The target is an AAA domain-containing protein from Kwoniella, possibly just one domain of it. Its site is formed by several helices and neighboring loops.

Target sequence: MAGSPLIIILNGFPGVGKRTIAKNLLVSFPEARLFDNHLLIDATAAVLERDSEAYHPLRKAFRTALFSTLSSYPSSIPPILVFTECQSSDPSGCSVMDEYLSFTRTVNAKFISIILNCSIDENAQRLTQQGRKREGGTKLTDTKVLRIMREEHAIHRYETKADREWVIDTTGRRVEDAVGEVRMRLLEFWSSR

Starting 63-residue minibinder: MSDELAPEYIQFLKTKGTIFEEDGELYFRNEKNGETLIRPVEELVGLIKDVFWMTAKDDLDSL

Computed backbone of the complex, before any changes:
Amino acid sequence: MAGSPLIIILNGFPGVGKRTIAKNLLVSFPEARLFDNHLLIDATAAVLERDSEAYHPLRKAFRTALFSTLSSYPSSIPPILVFTECQSSDPSGCSVMDEYLSFTRTVNAKFISIILNCSIDENAQRLTQQGRKREGGTKLTDTKVLRIMREEHAIHRYETKADREWVIDTTGRRVEDAVGEVRMRLLEFWSSR
Amino acid sequence: MSDELAPEYIQFLKTKGTIFEEDGELYFRNEKNGETLIRPVEELVGLIKDVFWMTAKDDLDSL
């Protein structure tokens, strides 16, 4: 039976574990696909610097092409499509997150928002661990930047605009336990559709 | 209001131009398209924070 697609968006500060949780969910749901935020960051960064005036317009153009194409070919949309994002509640972040919402409405999808959170100490630790794989790119200054981001900005919330919105605190938790909670909530939601 | 900018914001501004002090106020100067633009740093606070966030989030998220 071909039901409406399920679209999931994982949002949170850099280094909070979005990609890890998303990839583990794919193990549990073989028909799911992941469109990681990193994909469009890398595509855009291949030709433009972060502070280029064209950088974010190109980021938007890529999202527009994705959404318009999937909207034109809705039978091609995976039954479960997972996105990751890093967007705050400022006007720019709201505008981006509204694009996802509009897409879900256009394709008549169920929409679940998951906000991943953890303590600043764990966020900084995870970010530093990821950055040790990149020479010269991620150091102590990156954790100072992260602290400022968390102090100055709040992660976007859909509230009642999404079919569900869950805040998952991963502080002191193993990845398997956090994934297990998300999986159980998804199965409960799925069974009650 | 005289909110102190975090040092990271000051360092970010220094990558875009020069910061100098005159009569107890901080000013930002940059050269663009052959023109010199000078603005009080306090007038740039909101813009600085927005541009910093927009740049930094993708840098950190790409790790």

All structures and binding outcomes here are computed, not measured. Substitutions are always in the binder, and each mutant is compared with its parent, the best design so far.

T55E+D58G changes two residues in binder helix 2, whose contacts are unknown because the start has no reliable pose. The mutant is predicted to bind less tightly. It has no reliable pose either, so contacts offer no explanation.

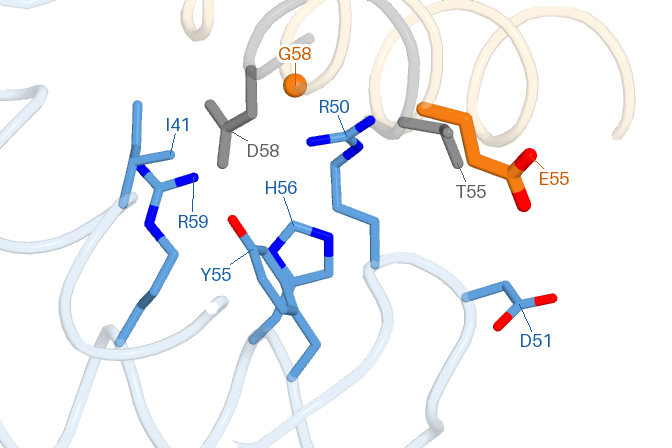
T55E+D58G near target Arg50, Tyr55 and Arg59, with old side chains gray, new ones orange and target residues blue. These views use one predicted model apiece and draw its polar contacts as dashes; the discussion ignores those that don't recur across predictions.

T18L+G46K alters a loop and helix 2 of the same unplaced binder. Predicted binding is better, and this becomes the parent. A pose emerges with Lys46 against target Pro91, while Leu18 finds no consistent partner. Either substitution could be responsible.

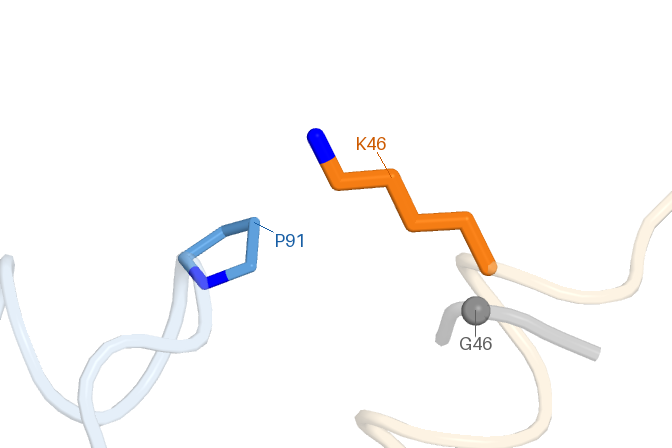
G46K beside target Pro91, with the old binder overlaid on the new pose.

K46F+D61R replaces that lysine and helix 2's Asp61, which forms a salt bridge with target Lys18 and a hydrogen bond with Asn37. The pair appears to leave modelled binding about the same, so the parent stays. Phe46 makes no lasting contact. Arg61 pairs with target Asp42 despite the like charge of nearby Arg50, perhaps making up for the lost bridge.

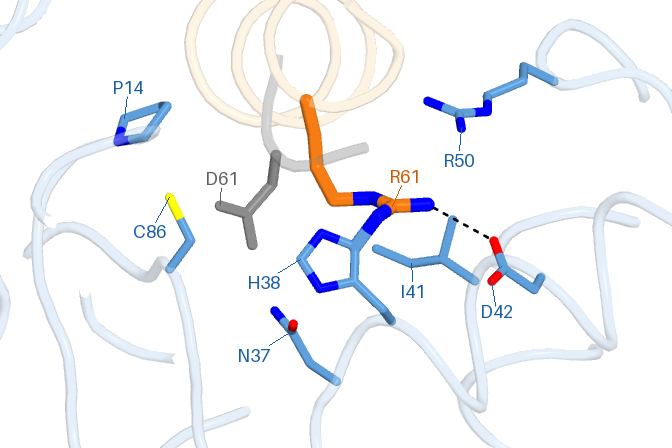
D61R among target Asn37, Asp42 and Arg50.

E8Q+A56I changes Glu8 in helix 1, which rests on target Ile148, and Ala56 in helix 2, which grazes target Val145 and Met149. It strongly disfavors predicted binding, and the pose becomes uncertain. Isoleucine may be too bulky here, though the lost charge could also matter.

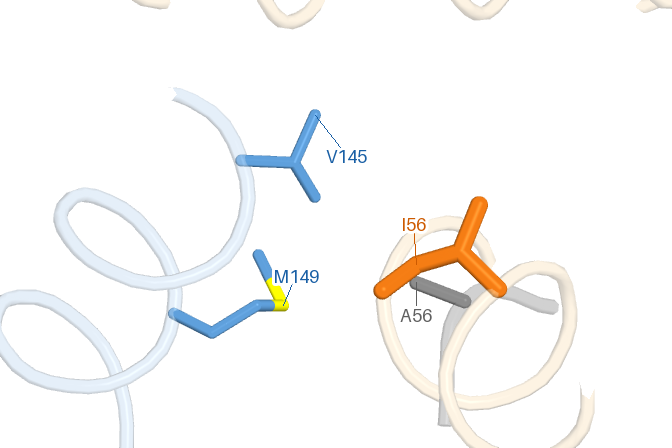
A56I beside target Val145 and Met149.

A56V+L63D revisits Ala56 and replaces the terminal Leu63, which lies against target Leu127 and Asp142 and hydrogen-bonds to Arg134 through the backbone. The model suggests it hinders recognition. Val56 meets target Val145 and Met149 more fully, but Asp63 only brushes Arg19 and Gln130. Losing the leucine's hydrophobic contact is a plausible cost.

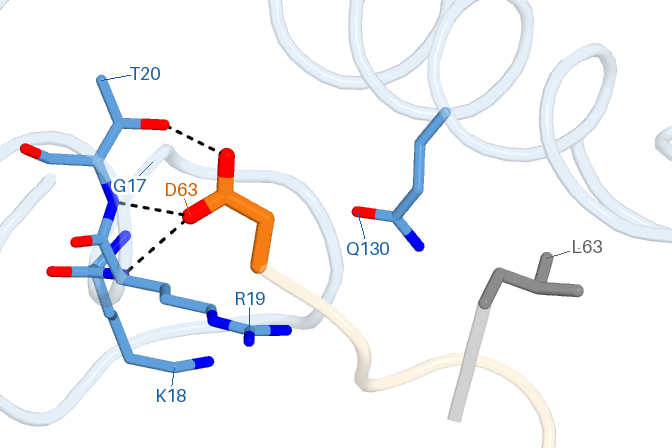
L63D near target Arg19 and Gln130, with the old binder overlaid on the new pose.

E22K+T55I changes Glu22 in strand 1, which has no regular target partner, and Thr55, which skims target His56. It is predicted to make a far better binder and is carried forward. Ile55 settles against target Arg50, whose long aliphatic stem can suit a hydrophobic neighbor. Lys22 stays off the interface, but its charge reversal could still contribute.

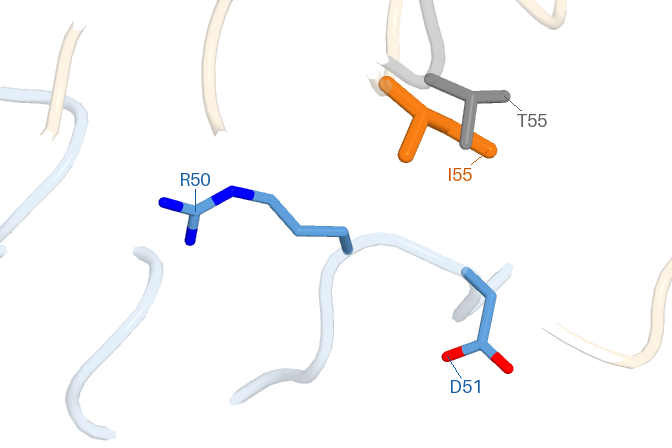
T55I beside target Arg50 and Asp51.

E4L+L63F replaces Glu4, in a loop with no consistent target contact, and Leu63, which sits on target Leu127. The mutant is expected to bind much less tightly. No dependable pose remains, so a poor fit for the rigid aromatic ring is only a guess.

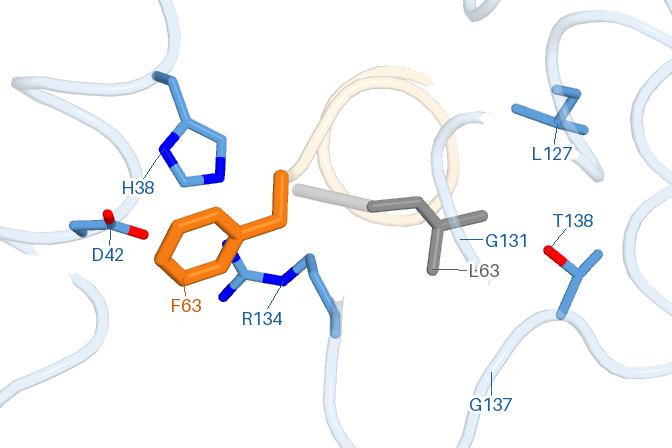
L63F near target Leu127 and Arg134, with the mutant overlaid on the earlier pose.

Y9T+Q11D is in helix 1. Tyr9 lies against target Ile148 and Glu152 and hydrogen-bonds to Glu152 and His153, while Gln11 has no stable partner. Computed binding is better, making this the new parent. Thr9 just reaches target Ile148, and Asp11 stays unengaged, so local contacts don't explain the gain. The binder may seat better overall: its Lys49 now meets target Glu152, and its Glu31 no longer sits beside the like-charged target Glu53.

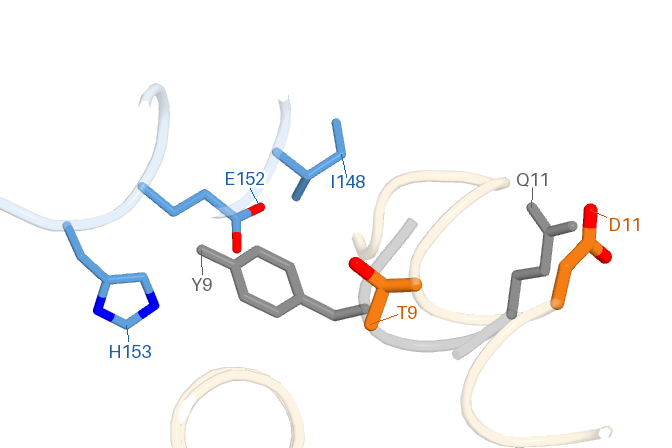
Y9T+Q11D near target Ile148, Glu152 and His153.

G34T+S62T changes loop residue Gly34, which grazes target Glu53, and Ser62 at the end of helix 2. The serine hydrogen-bonds to target Arg50 and makes backbone hydrogen bonds with His38 and Arg134. The pair appears to impair predicted binding severely. Thr34 loses touch with the target, and Thr62 leans on target His38 and Ile41 without those bonds. Branching may disturb the serine's fit, or the loop may need glycine's flexibility.

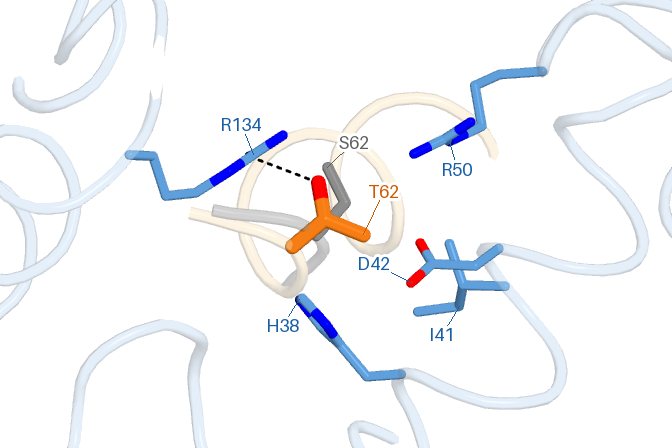
S62T among target His38, Ile41, Arg50 and Arg134.

L18Q+W53Y replaces Leu18, now against target Asp51, and helix 2's Trp53, nestled among target Phe13, Cys86, Gln87, Ser88, Met149 and His153. It strongly disfavors modelled binding. Gln18 keeps the leucine's contact, but Tyr53 no longer reaches target Cys86 or Gln87. The smaller ring probably underfills the pocket.

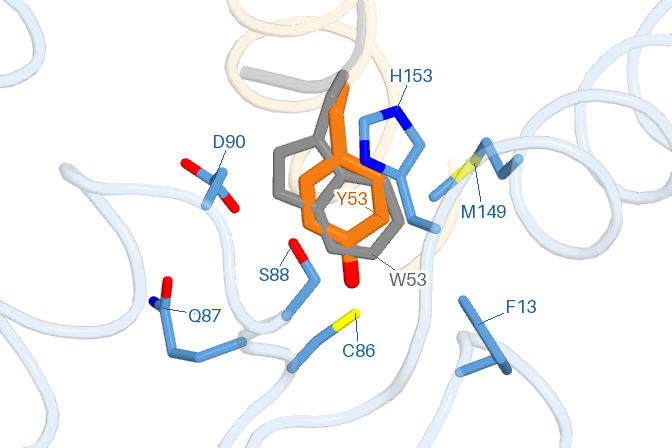
W53Y among target Phe13, Cys86, Gln87, Met149 and His153.

A56I+S62H replaces Ala56, which contacts target Met149, and the hydrogen-bonding Ser62. The model suggests it greatly hinders recognition. Ile56 adds contact with target Val145, but His62 only brushes its neighbors and loses the serine's bonds. Binder Phe12 and Phe52 also lose contacts, so the added bulk may shift the binder.

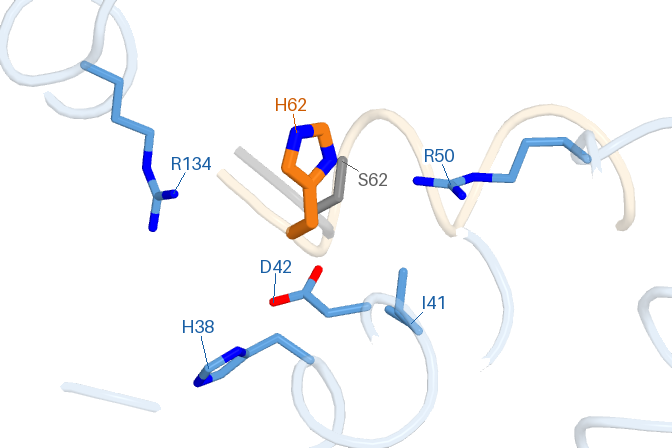
S62H near target His38, Arg50 and Arg134.

K32E+F52Y changes Lys32 in strand 2, which skims target Glu53, and Phe52 in helix 2, which covers target Val145, Ile148 and Met149. The prediction is a much poorer binder. Tyr52 loses target Met149, and Glu32 remains at the edge of target Glu53. A hydroxyl on a hydrophobic patch and an acid beside an acid are both plausible penalties.

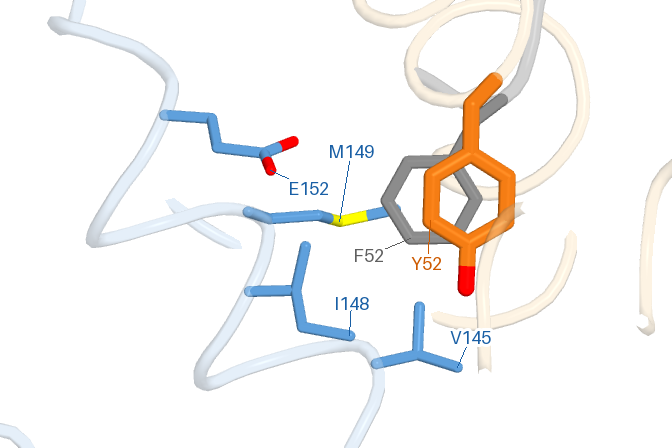
F52Y beside target Val145, Ile148 and Met149.

D61T+L63A replaces Asp61, still bonded to target Lys18 and Asn37, and Leu63, which contacts target Leu127 and makes backbone bonds with Gln130 and Arg134. The mutant is predicted to bind less tightly. Thr61 turns to target His38, Ile41 and Gln130, while Ala63 only grazes Arg134. Those new contacts apparently don't repay the lost salt bridge and leucine packing.

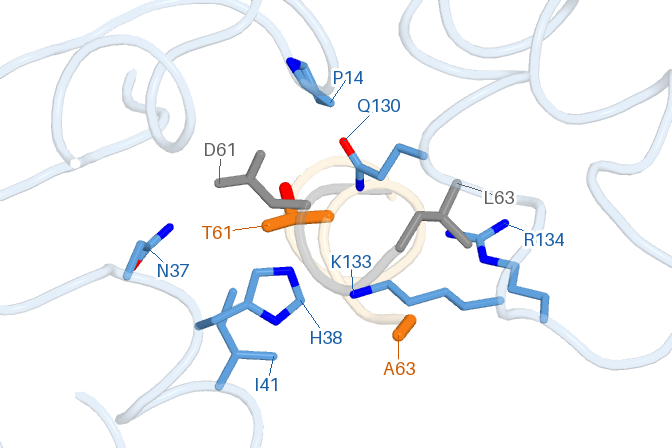
D61T+L63A near target His38, Ile41, Gln130 and Arg134.

D58S+S62W changes Ser62 together with Asp58. The aspartate forms a salt bridge with target Arg59, a hydrogen bond with Tyr55 and a backbone bond with Arg50, and it also contacts Ile41. Predicted binding is far worse. Ser58 keeps only the backbone bond, and Trp62 rests on target Arg134 without the serine's hydrogen bonds. Both polar networks are stripped back, which likely explains the drop.

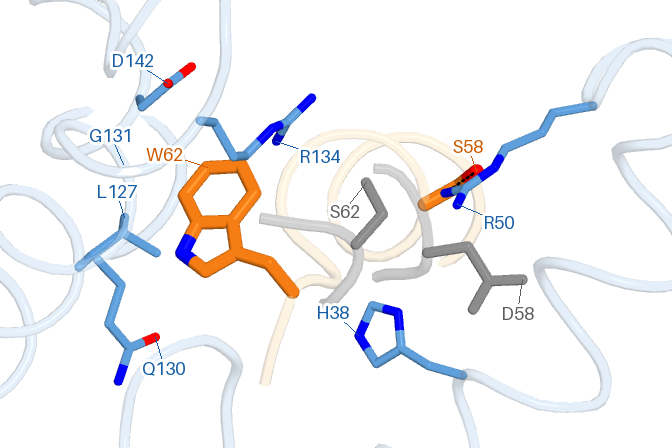
D58S+S62W near target His38, Arg50 and Arg134.

D50K+D58W replaces the well-connected Asp58 and helix 2's Asp50, which sits near the like-charged target Asp90. It appears to impair computed binding badly, and no trustworthy pose remains. Lysine might be expected to relieve the repulsion, so suspicion falls on tryptophan, which cannot reproduce Asp58's salt bridge.

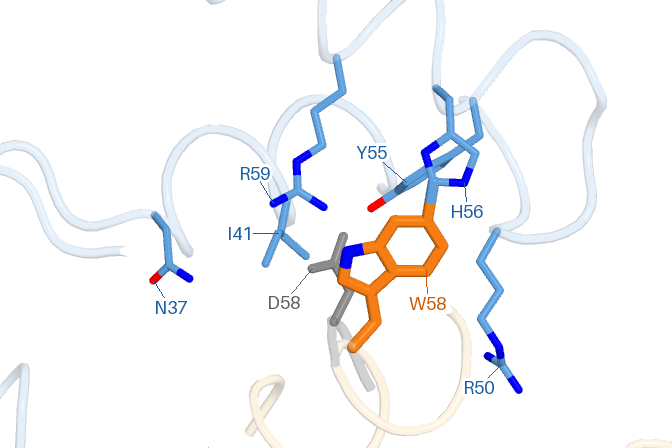
D58W among target Ile41, Arg50, Tyr55 and Arg59.

K57Q+D61E changes helix 2's Lys57, close to the positive target Arg59, and Asp61, the partner of target Lys18 and Asn37. It disfavors predicted binding. Gln57 gains contact with target Cys86 and a hydrogen bond to Gln87. Glu61 keeps the salt bridge but loses Asn37, so the longer acid may fit less well, though neither substitution is isolated.

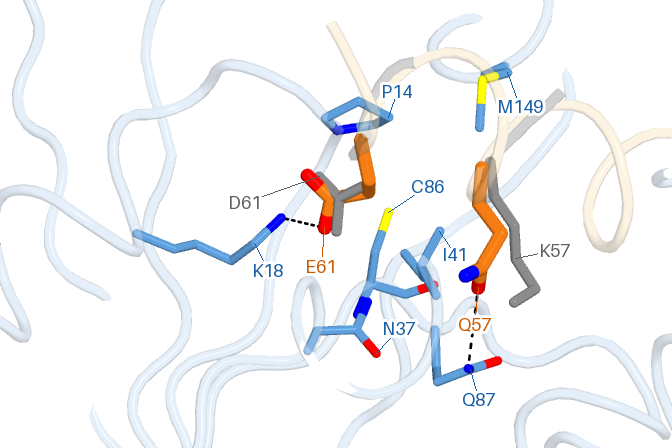
K57Q+D61E near target Lys18, Asn37, Cys86 and Gln87.

E8D+D61L shortens Glu8, which lies against target Lys144 and Ile148, and again replaces Asp61. The model suggests it markedly hinders recognition. Asp8 keeps the glutamate's contacts. Leu61 sits among target Pro14, His38, Ile41 and Cys86 but gives up the bonds to Lys18 and Asn37, which looks like the costlier change.

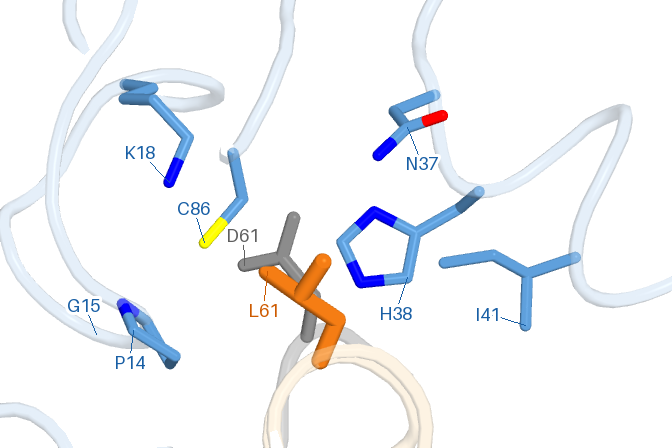
D61L among target Pro14, Lys18, Asn37, His38 and Ile41.

The best design overall is the Y9T+Q11D mutant, which inherits T18L+G46K and E22K+T55I. It is predicted to bind far better than the start, with a confidently modelled interface.

Final sequence: MSDELAPETIDFLKTKGLIFEKDGELYFRNEKNGETLIRPVEELVKLIKDVFWMIAKDDLDSL

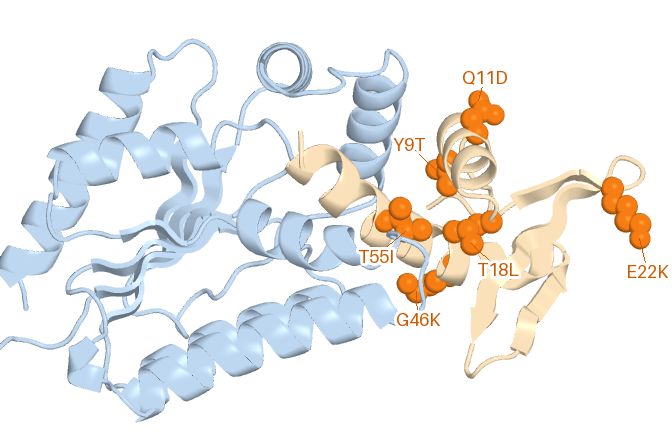
The final complex, with the target pale blue, the binder pale orange and side chains that differ from the start as orange spheres.

The predictions favor an interface carried mainly by binder helix 2 and its tail, though substitutions came in pairs, so individual preferences remain inferences. On the hydrophobic side, keep Phe52 over target Val145, Ile148 and Met149, and the large Trp53 in the pocket by target Phe13 and Cys86. Ile55 suits target Arg50, and Leu63 suits target Leu127. Binder Phe12 and Leu60 add hydrophobic contact but are untested.

On the polar side, the predictions favor Asp58 facing target Arg59 and Tyr55, and Asp61 facing target Lys18 and Asn37. Binder Asp59, also untested, pairs with target Arg50. Arginine is the only replacement at 61 that holds level, in an earlier parent and with a different salt bridge.

Keep binder Ala56 and Ser62 small, since every mutant enlarging either is predicted to bind worse. Avoid tyrosine at 52 or 53, and be wary of trading polar bonds for extra packing.